# A nanobody against archaeal elongation factor 1-beta

The surface this nanobody covered on archaeal elongation factor 1-beta ran across a beta sheet, from a pair of loops on one side to the flank of a helix on the other. It was greasy in the middle and largely acidic at the margins. All the structures and binding effects here were computed; none was measured.

Target: MNGMGRLITRVKIMPADIDVNLDALVEKVKGKMPDGVQVKRYSKEPIAFGINALLLDMVMDEDTADTDSLEEGLRSIDGVGEVEIVSMSRESARL

Starting nanobody: QVQLQESGGGLVQAGGSLRLSCAASGRNFIILMMGWFRKAPGKEREFVAAIMRSRGKIYYADSVKGRFAFSRDNAKNTVYLQMNSLKPEDTAVYYCVALVLLFLGKGTRSIKSYWGQGTQVTVSS

A model of the two together, with the target as the first chain:
Amino acid sequence: MNGMGRLITRVKIMPADIDVNLDALVEKVKGKMPDGVQVKRYSKEPIAFGINALLLDMVMDEDTADTDSLEEGLRSIDGVGEVEIVSMSRESARL
Amino acid sequence: QVQLQESGGGLVQAGGSLRLSCAASGRNFIILMMGWFRKAPGKEREFVAAIMRSRGKIYYADSVKGRFAFSRDNAKNTVYLQMNSLKPEDTAVYYCVALVLLFLGKGTRSIKSYWGQGTQVTVSS
């Protein structure tokens, strides 16, 4: 039948400055994601100097996933300073 | 992959000055943020000063504002901390800290922090 699966791509975002509101940044990310890419959950991770990184779990279709486009799209959002793809794993696929 | 080397610590009398340096070395990285923390016996580690590359803004702890001056040489991946009007409570091990972006090949990037070994600053009364 359908063999298409979903990927969970874990992304770490360094904010552009220490005064960036990470909850607001998540809303900007959600509003700019292409069709088929959704923010499943997020958390805040201390990185250095009292700055937290935004850690996102993003769900996308395995067949159309393009992490280079995802990275570049995220890097273009106001308030994003830098982006790291932390991991990719397969979400459970069921028919 | 990145090494941080502090220098410039030492013993100085209250009211004196010292200048700390920290150089970052290695390959395939850029500095995102770089600065200083300090650790005194019996106290928790304390932020001192730092700069964020993207904005160029310098941040100071309230306890050192007006006495310490932070600067950098981007070409050498080096930061400096000019410490003036030193007080006995400034006595601590001063650590250089860098938040970097590593380029791991094939477009892969990693955000990592590095700490130096520390340099002792002792301010006698």

Residues are numbered sequentially along each chain, without an antibody numbering scheme. Every swap was made in the binder, and each trial was built on and compared with the incumbent, the best design up to then.

## Trial 1: S113->F

S113, in CDR3, only grazed the target's I47. With phenylalanine there, the nanobody was far less likely to bind, by the model. No reliable pose emerged, perhaps because the ring needed more room than the site offered.

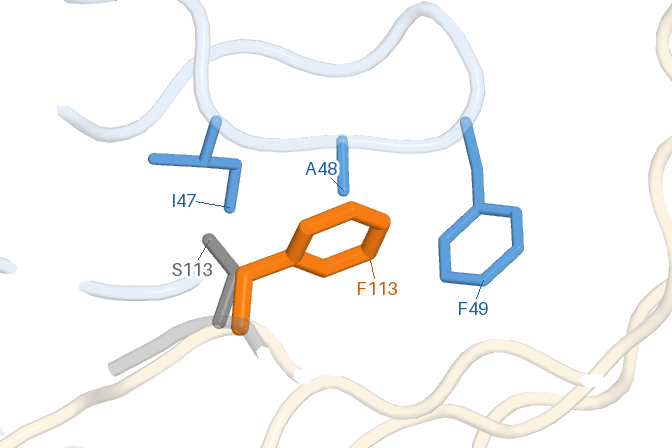
S113->F beside target I47, A48 and F49, with the old side chain gray, the new one orange and the target's residues blue. Here and below, any dashes link polar atoms that lie close in one sampled model; the text follows the consensus of the predictions, so the two can differ.

## Trial 2: R55->A

R55, in CDR2, lay against the target's D17 and formed a salt bridge with it. The model found the alanine version more likely to bind, and it became the incumbent. A55 still touched D17 and made a backbone-to-backbone hydrogen bond with target A16, while the binder's M52, S54 and K57 gained contacts. Shedding the long side chain probably let CDR2 settle closer, which outweighed the salt bridge.

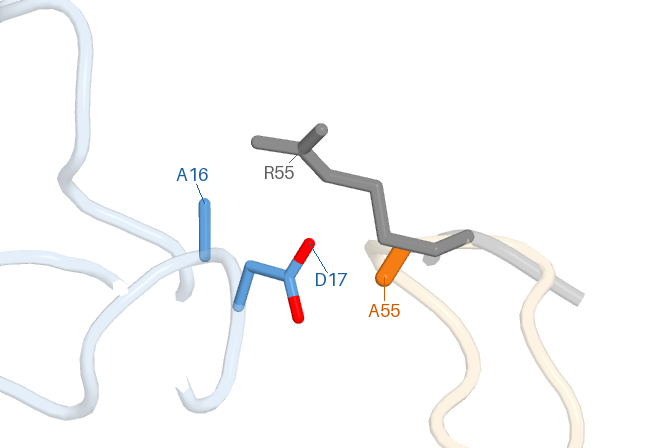
R55->A with target A16 and D17.

## Trial 3: A50->L + M52->W + S54->E

In CDR2, A50 touched target F49, M52 spanned target M14, A16, D17 and I51, and S54 hydrogen-bonded to the A16 backbone. The predicted chance of binding fell sharply. W52 made broad contact, but L50 and E54 held nothing steadily, and the binder's F47 lost F49. The added bulk may have pried the surfaces apart.

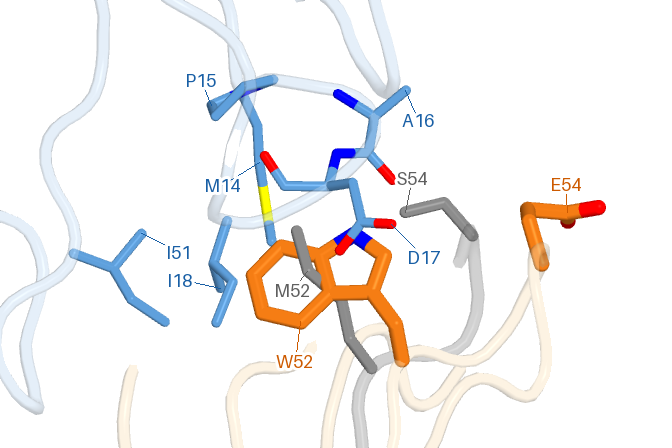
M52->W and S54->E along target M14 to I18 and I51.

## Trial 4: M33->A

M33, in CDR1, rested on the target's F49 and I51. Trimming it left the nanobody less likely to bind, by the model. A33 kept only F49, and CDR2 lost contacts with target A16, suggesting that methionine helped seat the neighboring loop in this design.

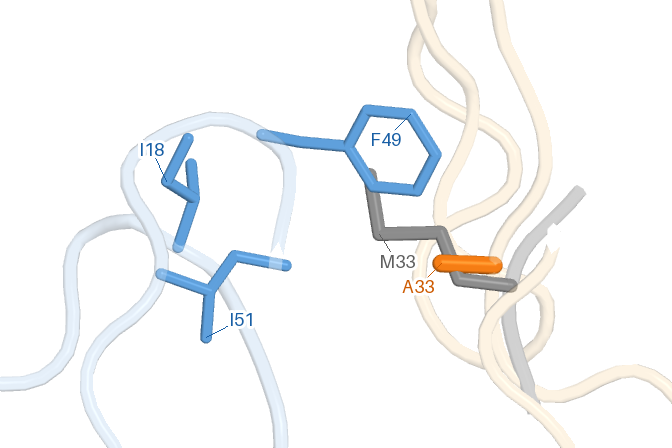
M33->A near target I18, F49 and I51.

## Trial 5: A55->R + G56->D + L101->Y

A55 held the target's A16 and D17, G56 had no lasting partner, and L101 in CDR3 leaned on target E82. The model rated this trio much less likely to bind. Y101 hydrogen-bonded to target R75 and the V83 backbone, but R55 merely brushed A16 and D56 found nothing. The contacts that M52, S54 and K57 had gained in trial 2 vanished, so the returning arginine plausibly contributed.

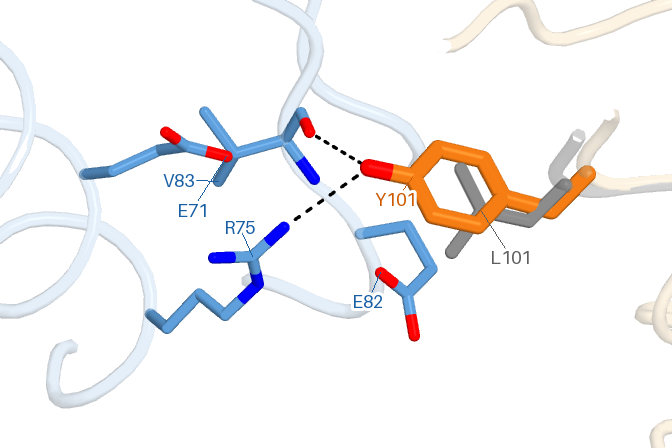
L101->Y among target E71, R75, E82 and V83.

## Trial 6: S54->A

S54 sat against target A16 and hydrogen-bonded to its backbone. Binding became less likely in the model. A54 scarcely reached A16, and the neighboring A55 lost its own backbone bond, so the hydroxyl seemed to steady this arrangement of CDR2.

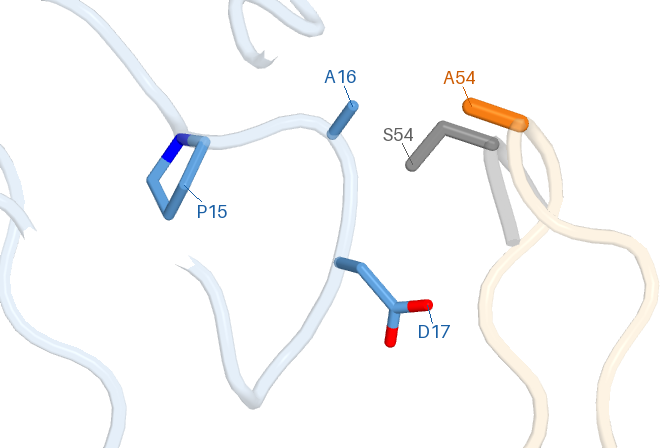
S54->A beside target P15, A16 and D17.

## Trial 7: M33->A + L99->I + S113->V

M33 touched target F49 and I51. In CDR3, L99 covered target M14, I47 and A48, while S113 skimmed the last two. Together the swaps made a design more likely to bind, by the model, and all three passed into the new incumbent.

I99 added F49 to its partners, V113 nestled against I47, and A33 kept F49. The binder's K57 gained a salt bridge with target D19, although A55 lost its backbone bond. Since M33->A had hurt alone, the branched CDR3 side chains probably compensated by fitting the greasy patch better, but neither was tested separately.

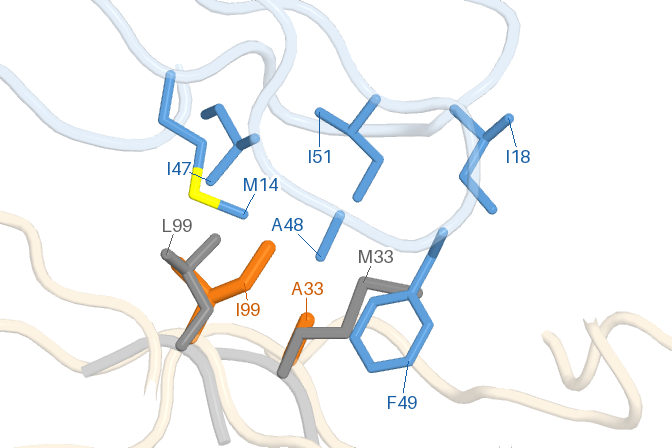
L99->I and M33->A around target M14, I47, A48, F49 and I51.

## Trial 8: M52->L + I99->Y + V113->D

M52 now lay across target M14, D17, I18 and I51, while I99 and V113 shared target I47. This variant was far less likely to bind in the model, which could not place it with confidence. A large ring at 99 or a charge against I47 could each have disrupted the hydrophobic center.

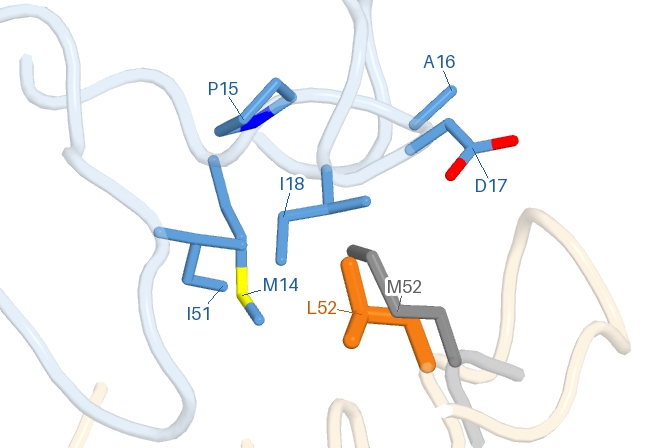
M52->L near target M14 to I18 and I51.

## Trial 9: A50->D + Y59->F + R109->K

A50 touched target F49. Y59, in CDR2, hydrogen-bonded to target D17 and rested on I18, and R109, in CDR3, paired with target E82 close to R75. The modelled likelihood of binding dropped steeply. K109 bridged both E71 and E82, but F59 lost the hydrogen bond and D50 put a carboxylate against F49. Burying that charge was probably costly.

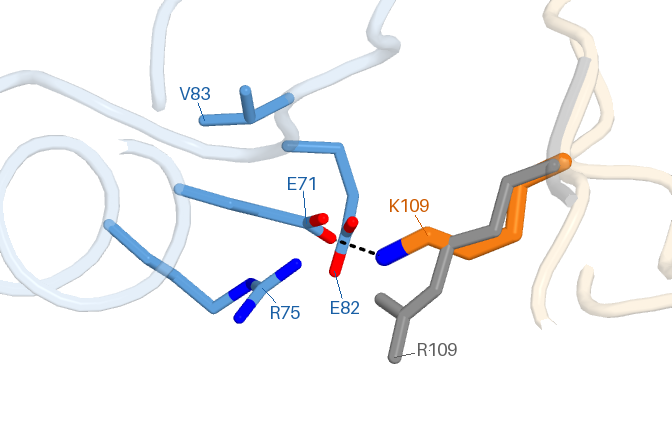
R109->K with target E71, R75, E82 and V83.

## Trial 10: M52->K + Y59->W + S110->H

M52 and Y59 both met the target's D17 and I18, and S110 in CDR3 lightly touched target E84. By the model, the result was much less likely to bind. K52 hydrogen-bonded to the P15 and A16 backbone and H110 to E84, yet K52 gave up M14 and I51, and W59 lost the bond to D17. The new polar contacts apparently could not repay those losses.

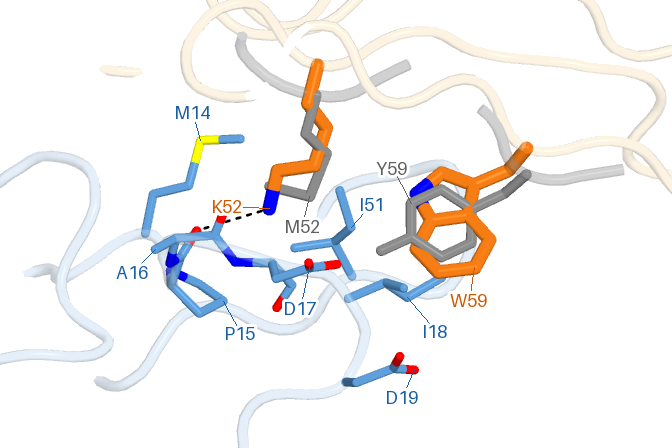
M52->K and Y59->W along target M14 to D19 and I51.

## Trial 11: M52->Y + I111->D + V113->L

M52 reached target M14 and I51 as well as the D17 loop, and V113 touched target I47. I111, in CDR3, lay against target K12 and E84, bonding to the latter through its backbone. The model judged binding far less likely and settled on no dependable pose. Aspartate facing E84 may have been repelled, though the larger residues at 52 and 113 were also suspects.

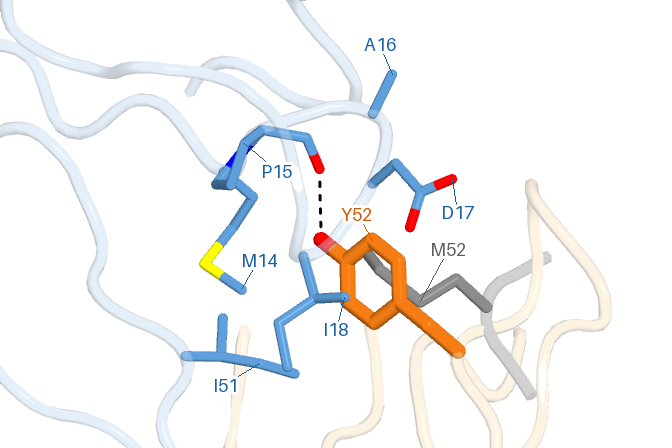
M52->Y near target M14 to I18 and I51.

## Trial 12: L32->I + I99->D + V113->I

L32, in CDR1, touched target M14 and E82, while I99 and V113 covered the patch around target I47. This combination came out much less likely to bind, with no trustworthy modelled complex. The likeliest cause was D99, a charge amid hydrophobic neighbors, although it was never tried alone.

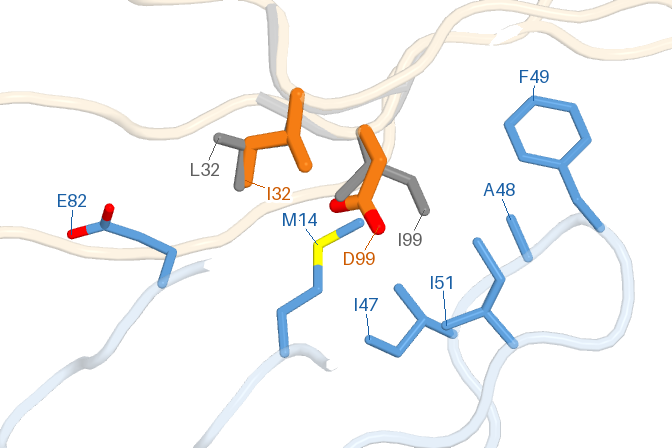
I99->D and L32->I laid onto the earlier design's pose, near target M14, I47, F49 and E82.

## Trial 13: R109->L

R109 formed a salt bridge with target E82, at the price of sitting near the positive R75. Leucine lowered the predicted likelihood of binding. It only skimmed R75, V83 and E84, so the salt bridge was probably worth more than relief from the repulsion.

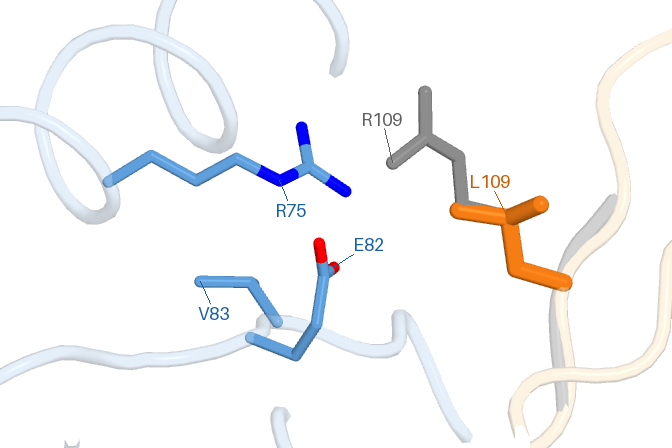
R109->L beside target R75, E82 and V83.

## Trial 14: A33->L + G35->Q + Y59->R

In CDR1, A33 touched target F49 and G35 just reached it; Y59 held target D17 and I18. The model made this design far less likely to bind. L33 shifted to M14 and I51, Q35 hydrogen-bonded to the F49 backbone, and R59 kept only I18. The binder's A50 and V97 both lost F49, as though the larger side chains had crowded the ring's pocket.

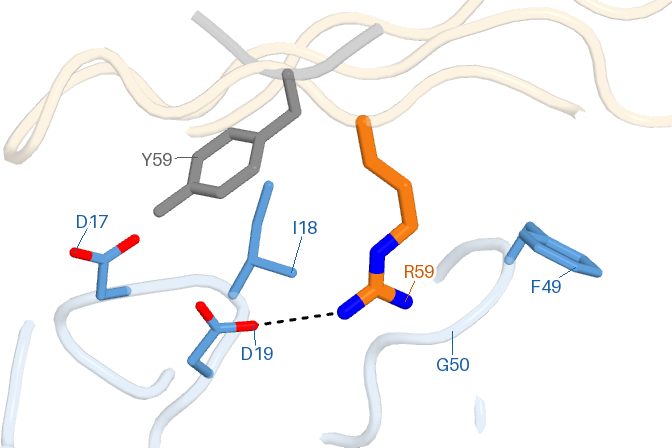
Y59->R near target D17, I18, D19 and F49.

## Trial 15: S54->A

In the current incumbent, S54 still hydrogen-bonded to the backbone of target A16. The variant was about as likely to bind, by the model, and serine stayed. A54 simply rested against A16. Unlike in trial 6, the binder's A55 had no backbone bond left to lose, which may explain the tolerance.

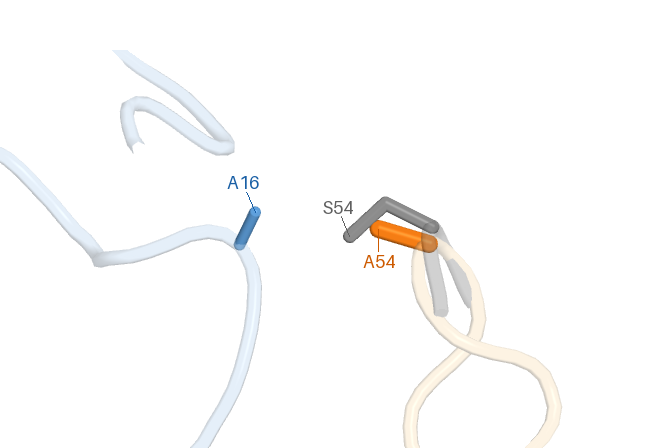
S54->A with target A16.

## Trial 16: A55->R + I99->L + F103->P

A55 touched target D17, I99 spanned target M14 and I47 to F49, and F103 in CDR3 had no regular partner. Binding was much less likely in the prediction. R55 formed salt bridges with target D17 and D78, but the binder's K57 lost one with D17, and L99 let go of A48 and F49. P103 stayed clear of the target. Undoing two earlier swaps probably mattered, though proline may also have reshaped CDR3.

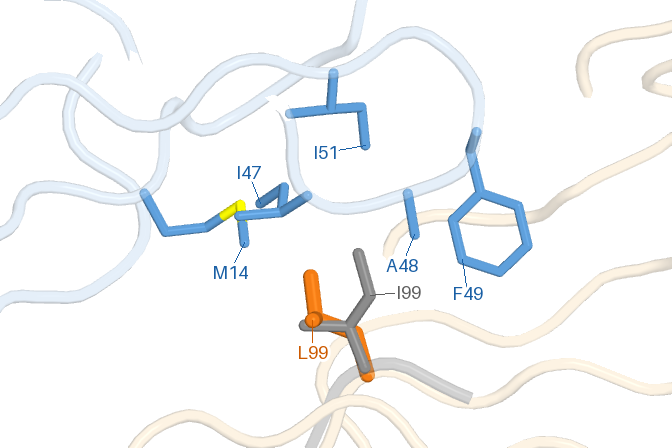
I99->L among target M14, I47, A48, F49 and I51.

## Trial 17: L101->A

L101 leaned on the target's E82. Alanine made the nanobody more likely to bind, by the model, and this design took over as incumbent. A101 kept the contact, and the binder's R109 now lay snugly against target R75 and E82. The smaller residue seemed to make room for the arginine.

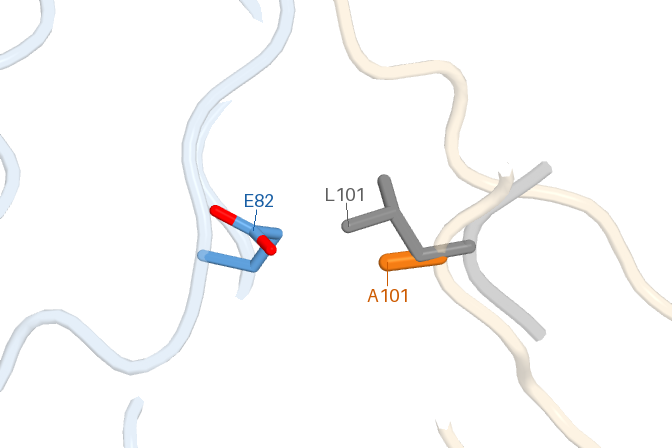
L101->A with target E82.

## Trial 18: A101->K

A101 touched target E82, which also paired with the binder's R109. With lysine, the model's likelihood of binding plunged. K101 formed a salt bridge with E82 but came close to the positive R75, and R109 lost both its salt bridge and its snug fit. The lysine apparently displaced a better partner.

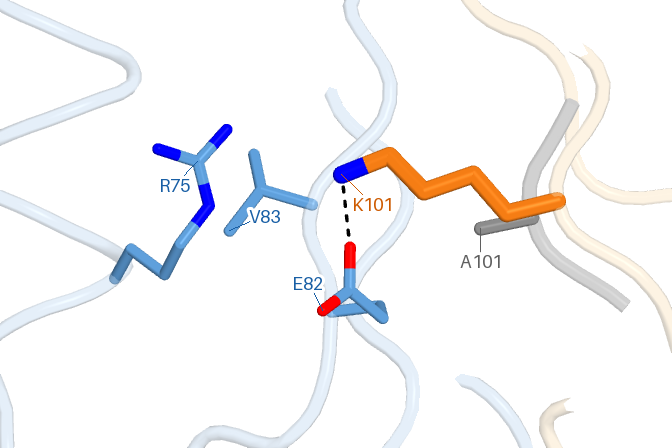
A101->K beside target R75, E82 and V83.

## The overall best design

The best design came from trial 17 and carried M33->A + R55->A + L99->I + L101->A + S113->V. By the model it was far more likely to bind than the starting nanobody, and its interface was predicted with confidence.

Final nanobody: QVQLQESGGGLVQAGGSLRLSCAASGRNFIILAMGWFRKAPGKEREFVAAIMRSAGKIYYADSVKGRFAFSRDNAKNTVYLQMNSLKPEDTAVYYCVAIVALFLGKGTRSIKVYWGQGTQVTVSS

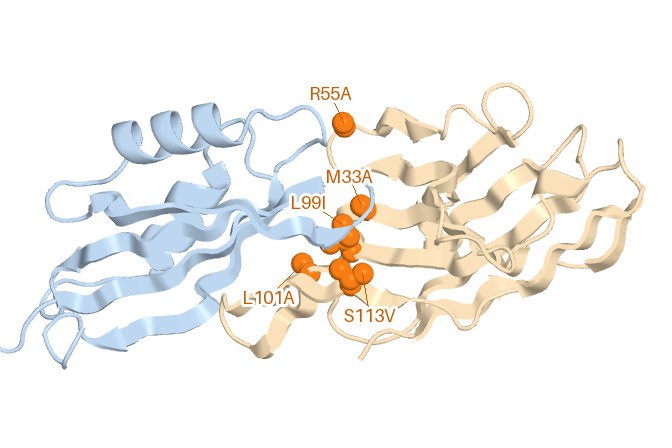
The final complex, with the target pale blue, the binder pale orange and the side chains that differ from the start as orange spheres.

## What this target wants from a binder

The predictions favored a hydrophobic pocket for the target's F49, lined by the binder's A33, framework F37 and F47, A50, V97 and I99. Isoleucine at 99 also covered target M14, I47 and A48, with valine at 113 close by. Designs that brought charges or aromatic rings to 99 or 113, or enlarged 50, fared badly, though mostly with other swaps alongside. Alanine at 33 succeeded only in company.

At the target's D17 loop, the model preferred a flexible methionine at binder position 52, alanine at 55, and tyrosine at 59 for its hydrogen bond, with K57 supplying the salt bridge. Serine at 54 mattered in one background only.

Around target E82 and E84, the predictions favored arginine at binder position 109, a small residue at 101 to leave it room, and the retained hydrophobic L32 and I111. The thing to avoid was chasing salt bridges with long side chains at 55 or 101, where the modelled gain came at the expense of the neighbors' fit.